# Mutating a minibinder against bacterial 5-hydroxyisourate hydrolase

An arginine on a loop of bacterial 5-hydroxyisourate hydrolase stood out at the site covered by this 93-residue minibinder. Together with nearby histidines, it formed a polar patch beside a stretch of leucine-bearing strands.

Target sequence: MGKLTTHVLDTANGKPGTNIIISLYQRTDSGSTLIKSTTTNHDGRTDEPLLEGQSLTAGKYELVFETAQYFRAIGVEVDEIPFLDDVVIRFGLNNTEQHYHVPLLVSPYSFSTYRGS

Starting binder sequence: SRERVSEARLREIRELARRLEGAETLESAREVREELEKVAHSSPFLKLRRAAKSLLEEAEENPEDTRENLEEMRALARIMRERAEAIEAARRQ

All structures and binding effects described here were computed, and would need confirming by experiment.

The starting binder met the target through its third and fourth helices. Binder Glu58, Asp65 and Glu68 formed salt bridges with target Arg45, while binder Leu55 lay against target Leu9 and binder Leu76 and Ile79 against target Leu105. Each variant was made from, and compared with, the incumbent, meaning the best design up to that point.

## E68K

The E68K mutation severely compromised predicted affinity for the target. Binder Glu68 had formed a salt bridge with target Arg45, hydrogen-bonded to His99 and rested against His101. With lysine, no reliable bound arrangement emerged. Repulsion between the new positive charge and Arg45 was a plausible cause, as was the simple loss of the glutamate's bonds.

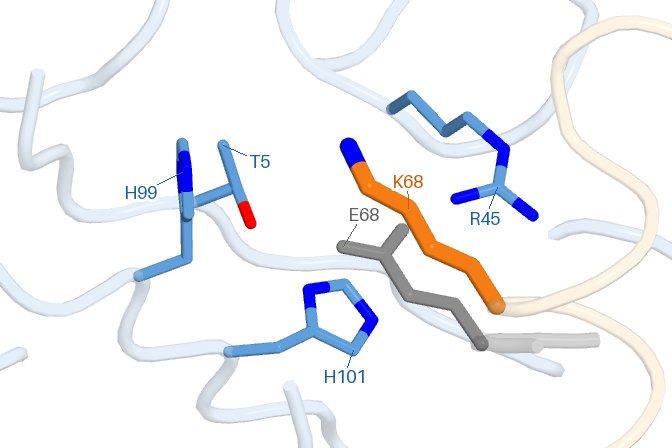
E68K beside target Thr5, Arg45, His99 and His101, with the old side chain in gray, the new one in orange and target residues in blue. Only one of the repeated predictions is pictured each time, with dashes for its possible hydrogen bonds; the text goes by what most predictions agree on, which may be fewer bonds.

## E68Y

Following E68Y, modelled binding to the target was sharply reduced. Again the binder could not be placed with confidence. Tyrosine is uncharged, so charge reversal could not account for both results. Their shared feature was removal of the carboxylate that engaged target Arg45 and His99, which suggested that this group itself mattered.

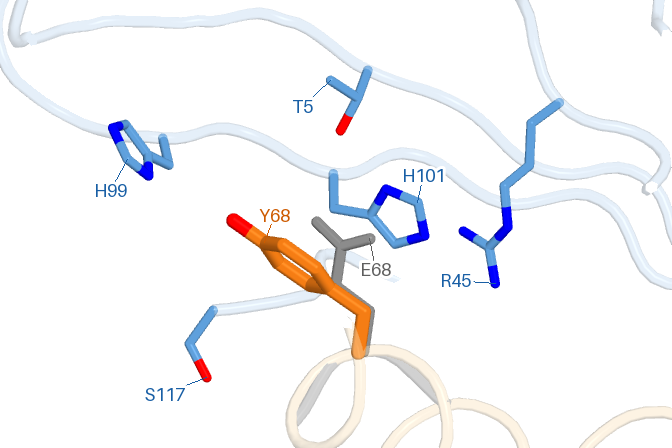
E68Y with target Thr5, Arg45, His99, His101 and Ser117.

## K47G

According to the prediction, K47G made the binder better at holding the target. Lys47, in the binder's third helix, had leaned on target Asn13, whereas glycine only grazed Thr11, Ala12 and Gly14. Packing was also lost between binder Glu71 and target Gly116, and between binder Glu72 and target Pro103. Removing a long side chain may have eased the fit, but the contacts did not explain the gain. This variant became the incumbent.

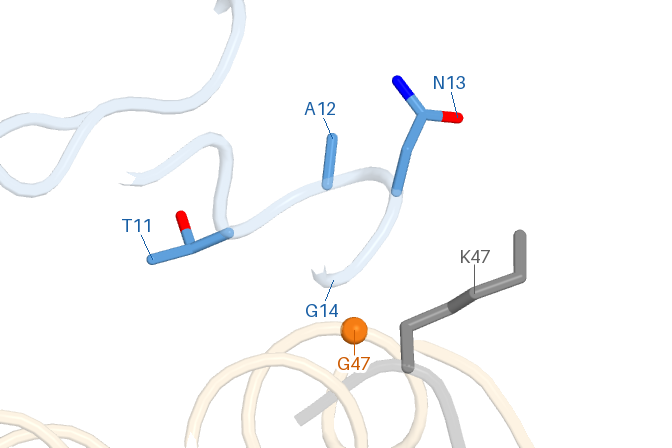
K47G beside target Thr11, Ala12, Asn13 and Gly14.

## E72Y

The E72Y variant showed greatly reduced binding in the model. Binder Glu72 had hydrogen-bonded to target His7 and His101. Tyrosine bonded to the backbone of His7 instead and lay against His7, Leu9, Pro103, Leu105 and Tyr114, while binder Asn69 lost its hydrogen bond to target Arg45. Despite its broader contact, the ring may have been too bulky to fit without disturbing its polar neighbours.

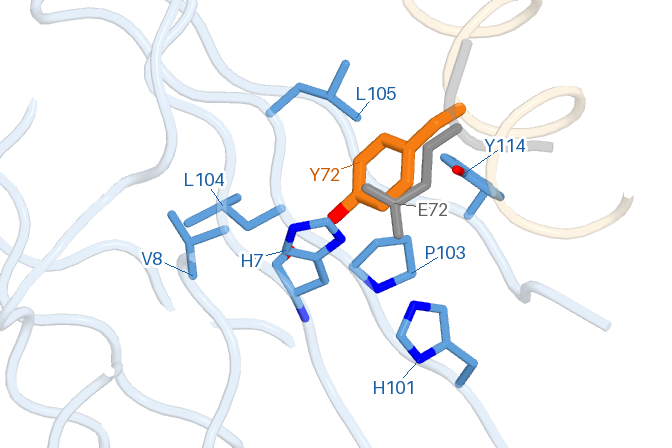
E72Y among target His7, His101, Pro103, Leu105 and Tyr114.

## I79E

The computed effect of I79E on binding was strongly negative. Ile79, in the binder's fourth helix, had made a nonpolar contact with target Leu105, and the glutamate variant yielded no trustworthy complex. The likely cost was pulling a charged group out of water and setting it against a leucine, which can offer it no hydrogen bond.

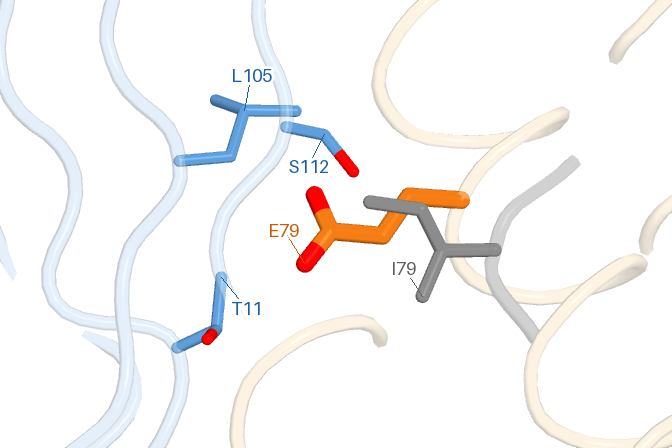
I79E laid onto the earlier design's pose, near target Thr11, Leu105 and Ser112.

## L48V

With L48V in the binder, the complex was expected to form far less readily. Binder Leu48 had rested on target Thr11, but with valine the binding geometry was uncertain. Although both residues are hydrophobic, valine is shorter and branches next to the backbone. It may have fallen short of Thr11 or suited this part of the helix less well.

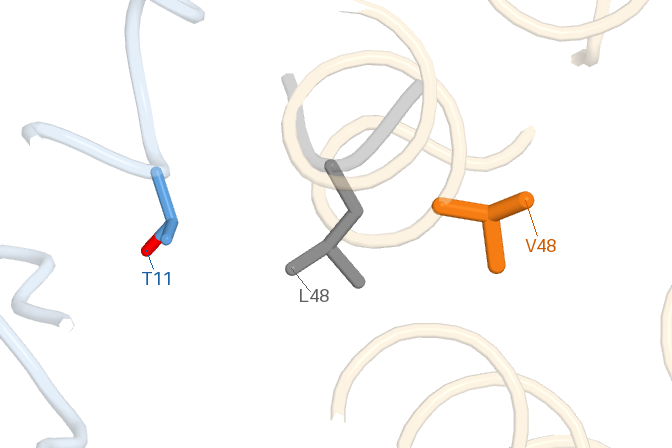
L48V superimposed on the earlier design's pose, beside target Thr11.

## L76D

The L76D mutation heavily compromised computed affinity for the target. Binder Leu76 had shared target Leu105 with binder Ile79, and its replacement left no dependable pose to inspect. Aspartate is short, charged and a poor helix former. Together with I79E, the result suggested that this face of the fourth helix needed to stay nonpolar.

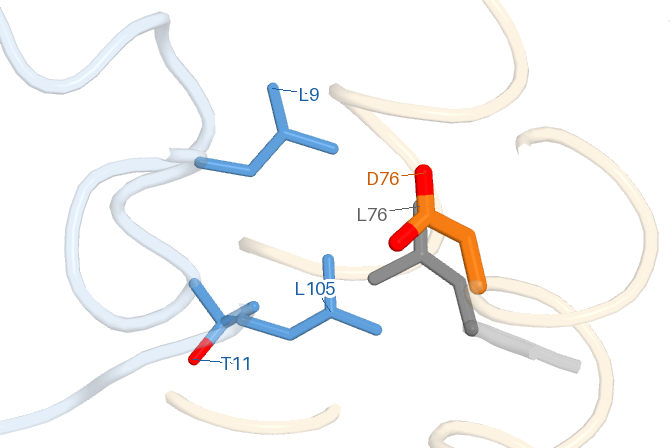
L76D laid onto the earlier design's pose, with target Leu9, Thr11 and Leu105.

## E72L

Following E72L, predicted binding was essentially unaltered. Leucine gave up the glutamate's hydrogen bonds to target His7 and His101, but kept the backbone bond to Tyr114 and nestled against His7, Leu9, Leu105 and Tyr114. Binder Ala51 also came against target Leu9. Nonpolar contact from a medium-sized side chain apparently compensated for the lost polar bonds. The incumbent kept Glu72.

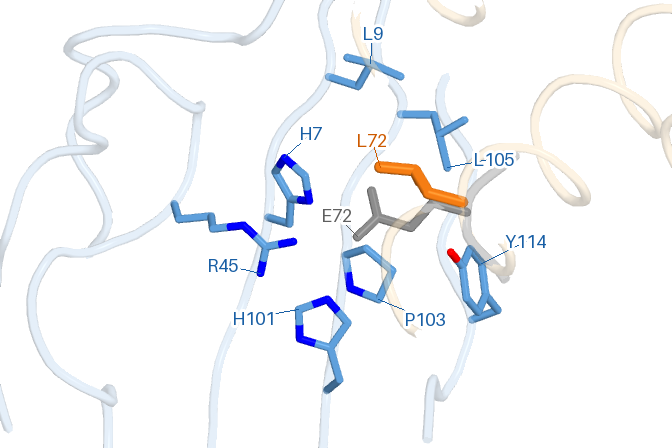
E72L among target His7, Leu9, His101, Leu105 and Tyr114.

## A75R

According to the prediction, A75R made the binder much worse at holding the target. The methyl group of binder Ala75 had sat against target Tyr114. No convincing complex was obtained with arginine, perhaps because a long, charged side chain had little room where the helix approached the target so closely.

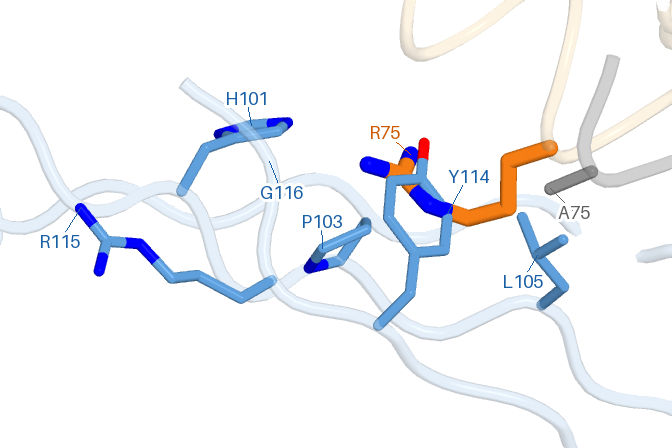
A75R overlaid on the earlier design's pose, near target Pro103, Leu105, Tyr114 and Arg115.

## S54V

The S54V variant showed greatly improved binding in the prediction. Ser54, in the binder's third helix, had only brushed target Gly14 and Pro16, whereas valine settled against Pro16. Exchanging a small polar side chain for a branched hydrocarbon probably gave the nonpolar proline ring a better partner. The K47G/S54V design became the incumbent.

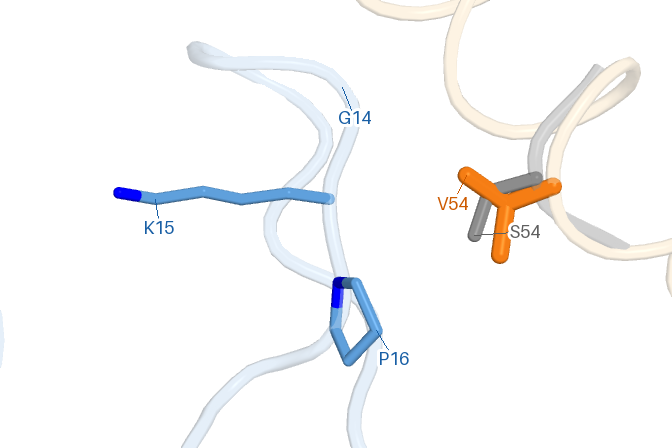
S54V beside target Gly14, Lys15 and Pro16.

## E72D

The modelled effect of E72D on binding was strongly negative. Aspartate kept the charge and the hydrogen bonds to target His7 and His101, and added a bond to Tyr114, but it no longer packed against His7. Binder Arg67 also lost a hydrogen bond to target Ser117. The shorter side chain may have reached its polar partners only at the expense of the surrounding fit.

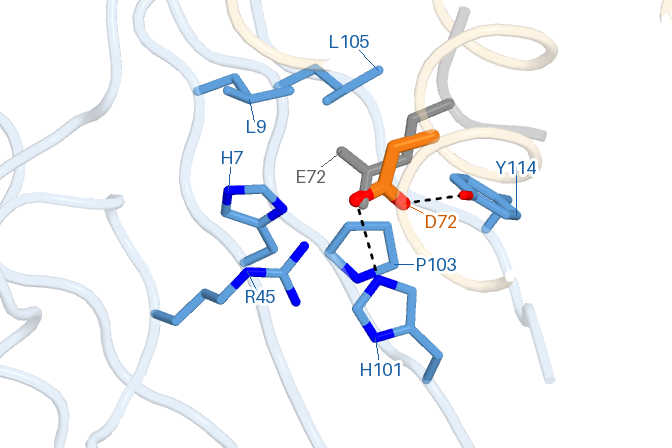
E72D with target His7, Arg45, His101 and Tyr114.

## A75R on the K47G/S54V background

When this incumbent underwent A75R, its complex was predicted to form far less readily. As before, replacing the alanine that touched target Tyr114 left the binder without a credible placement. The gain from binder Val54 on the third helix evidently could not offset an arginine at this point on the fourth.

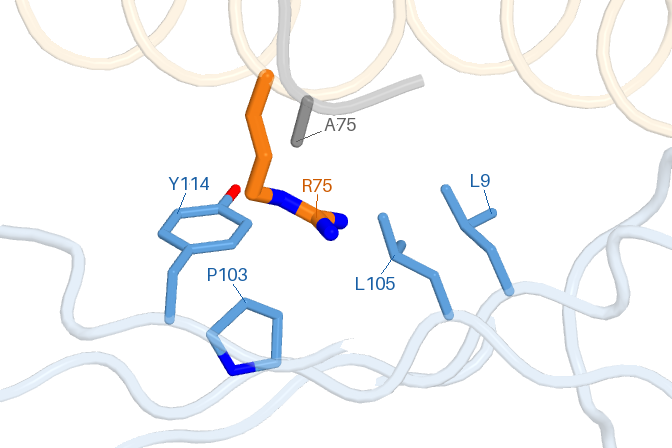
A75R laid onto the earlier design's pose, with target Leu9, Pro103, Leu105 and Tyr114.

## A75Y

The A75Y mutation compromised predicted affinity for the target. Tyrosine kept the contact with target Tyr114 and extended to Leu105 and Ser112. Among the accompanying shifts, however, binder Leu76 left target Leu105, binder Glu72 lost its bond to target His101, and binder Ala51 moved from target Gly14 to Leu9. The ring seemed to win its contacts by displacing others, consistent with limited room at position 75.

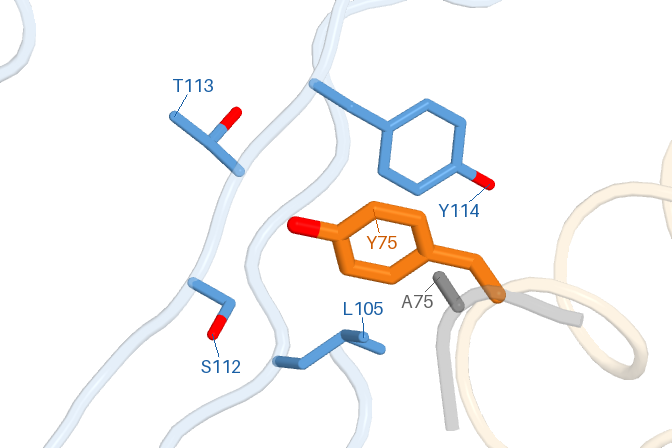
A75Y against target Leu105, Ser112, Thr113 and Tyr114.

## E72V

Following E72V, computed binding fell steeply. Valine touched target Pro103 and retained the backbone bond to Tyr114, but lost the hydrogen bonds to His7 and His101 along with the packing against His7. Unlike leucine, it did not reach Leu9 or Leu105 in exchange. As with aspartate, insufficient length was a likely explanation.

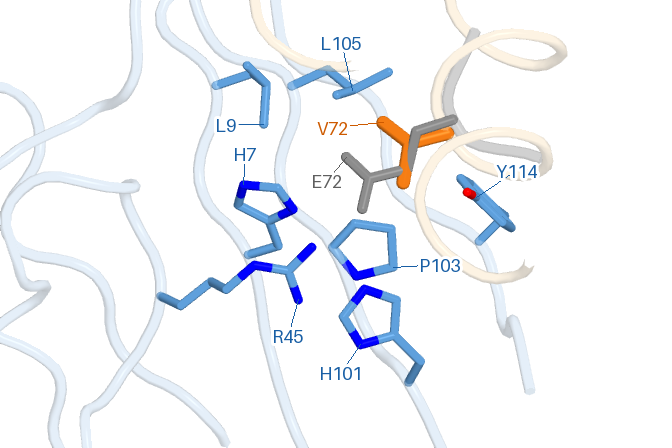
E72V among target His7, Leu9, His101, Pro103, Leu105 and Tyr114.

## R67E

According to the prediction, R67E left the binder far worse at holding the target. Binder Arg67 had hydrogen-bonded to the backbone and side chain of Ser117, the last residue of the target chain. The glutamate variant had no well-defined bound position. A carboxylate cannot replace arginine as a hydrogen-bond donor, and it may also have been unfavorable beside binder Glu68 and Glu71.

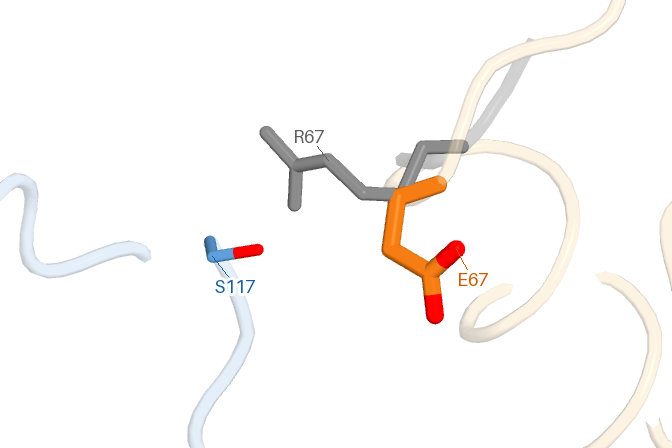
R67E beside target Ser117.

## E71N

The E71N variant showed reduced binding in the model. Binder Glu71 had hydrogen-bonded to target Ser117, while asparagine bonded to the backbone of Gly116 instead. Binder Arg67 also let go of Ser117, and binder Glu72 lost its bond to target His101. New packing on target Leu9 and Leu105 apparently did not make up for this loosened polar network.

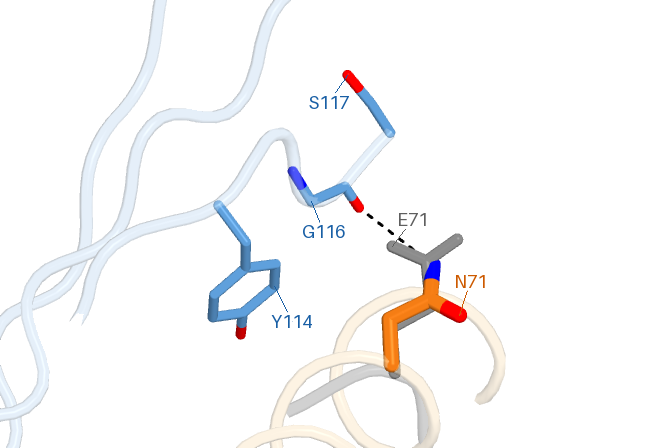
E71N near target Tyr114, Gly116 and Ser117.

## R33L

The predicted effect of R33L on binding was positive. Position 33 lay in the binder's second helix, where neither arginine nor leucine made lasting contact with the target, so the interface offered no explanation. An indirect effect on the binder's own fold was possible. The mutation was carried forward, making K47G/S54V/R33L the incumbent.

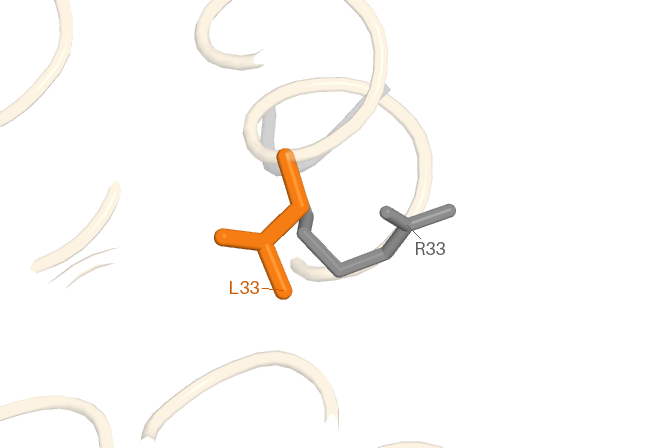
R33L, with no target residue close enough to be drawn.

## A51V

With A51V, the complex was expected to form about as readily as before. Binder Ala51 had rested on target Gly14, and valine extended that contact to Leu9 and Lys15. Binder Glu68 also gained a hydrogen bond to target His101. The added contact brought no clear benefit, possibly because valine is less favorable than alanine in a helix, and the incumbent kept Ala51.

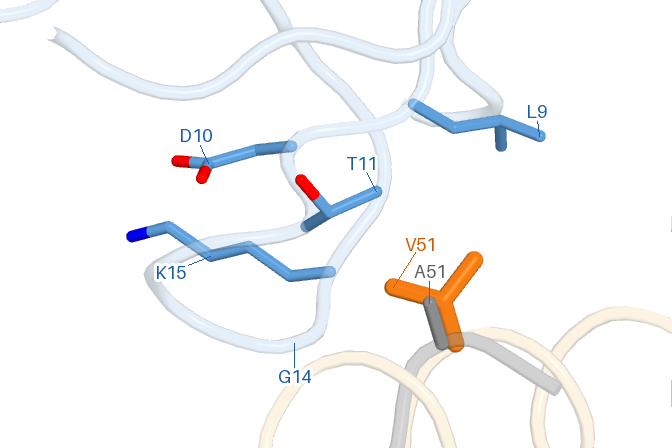
A51V beside target Leu9, Gly14 and Lys15.

## R33L/K47G/S54V and what the target wanted

The best design overall carried R33L/K47G/S54V. It was predicted to bind far better than the starting design, and its interface was modelled with confidence.

Final binder sequence: SRERVSEARLREIRELARRLEGAETLESAREVLEELEKVAHSSPFLGLRRAAKVLLEEAEENPEDTRENLEEMRALARIMRERAEAIEAARRQ

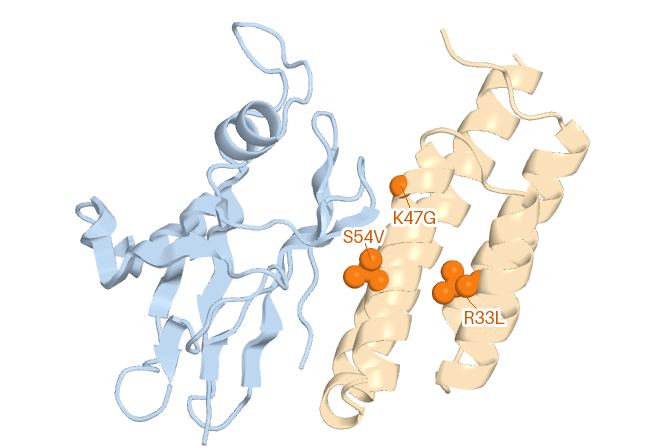
The whole final complex, with the target in pale blue, the binder in pale orange and the side chains that differ from the start as orange spheres.

The predictions favored a binder that met the target's polar patch with acidic and hydrogen-bonding side chains. In the final model, binder Glu58, Glu68 and Asn69 engaged target Arg45. Of these, only Glu68 was varied, and neither lysine nor tyrosine could replace it. At binder position 72, facing target His7, size appeared to matter more than charge: glutamate and leucine served about equally, while the shorter aspartate and valine and the larger tyrosine fared far worse. Binder Arg67 and Glu71 were also preferred to their replacements, although their bonds to target Ser117 were not among the final model's contacts.

Around that patch, the predictions favored nonpolar side chains sized to their partners: binder Leu48 against target Thr11, Val54 against target Pro16, a small Ala75 against target Tyr114, and Leu76 and Ile79 against target Leu105. Binder position 51 accepted alanine or valine. Glycine at 47 and leucine at 33 were favored for reasons the contacts did not reveal.

The changes to avoid, on these predictions, were acidic residues opposite target Leu105, charge reversal at binder position 67 or 68, bulk at 75, and shortening at 48 or 72. Extra contact alone was a poor guide, and the clearest packing gain came where a larger side chain met the target without disturbing its neighbours.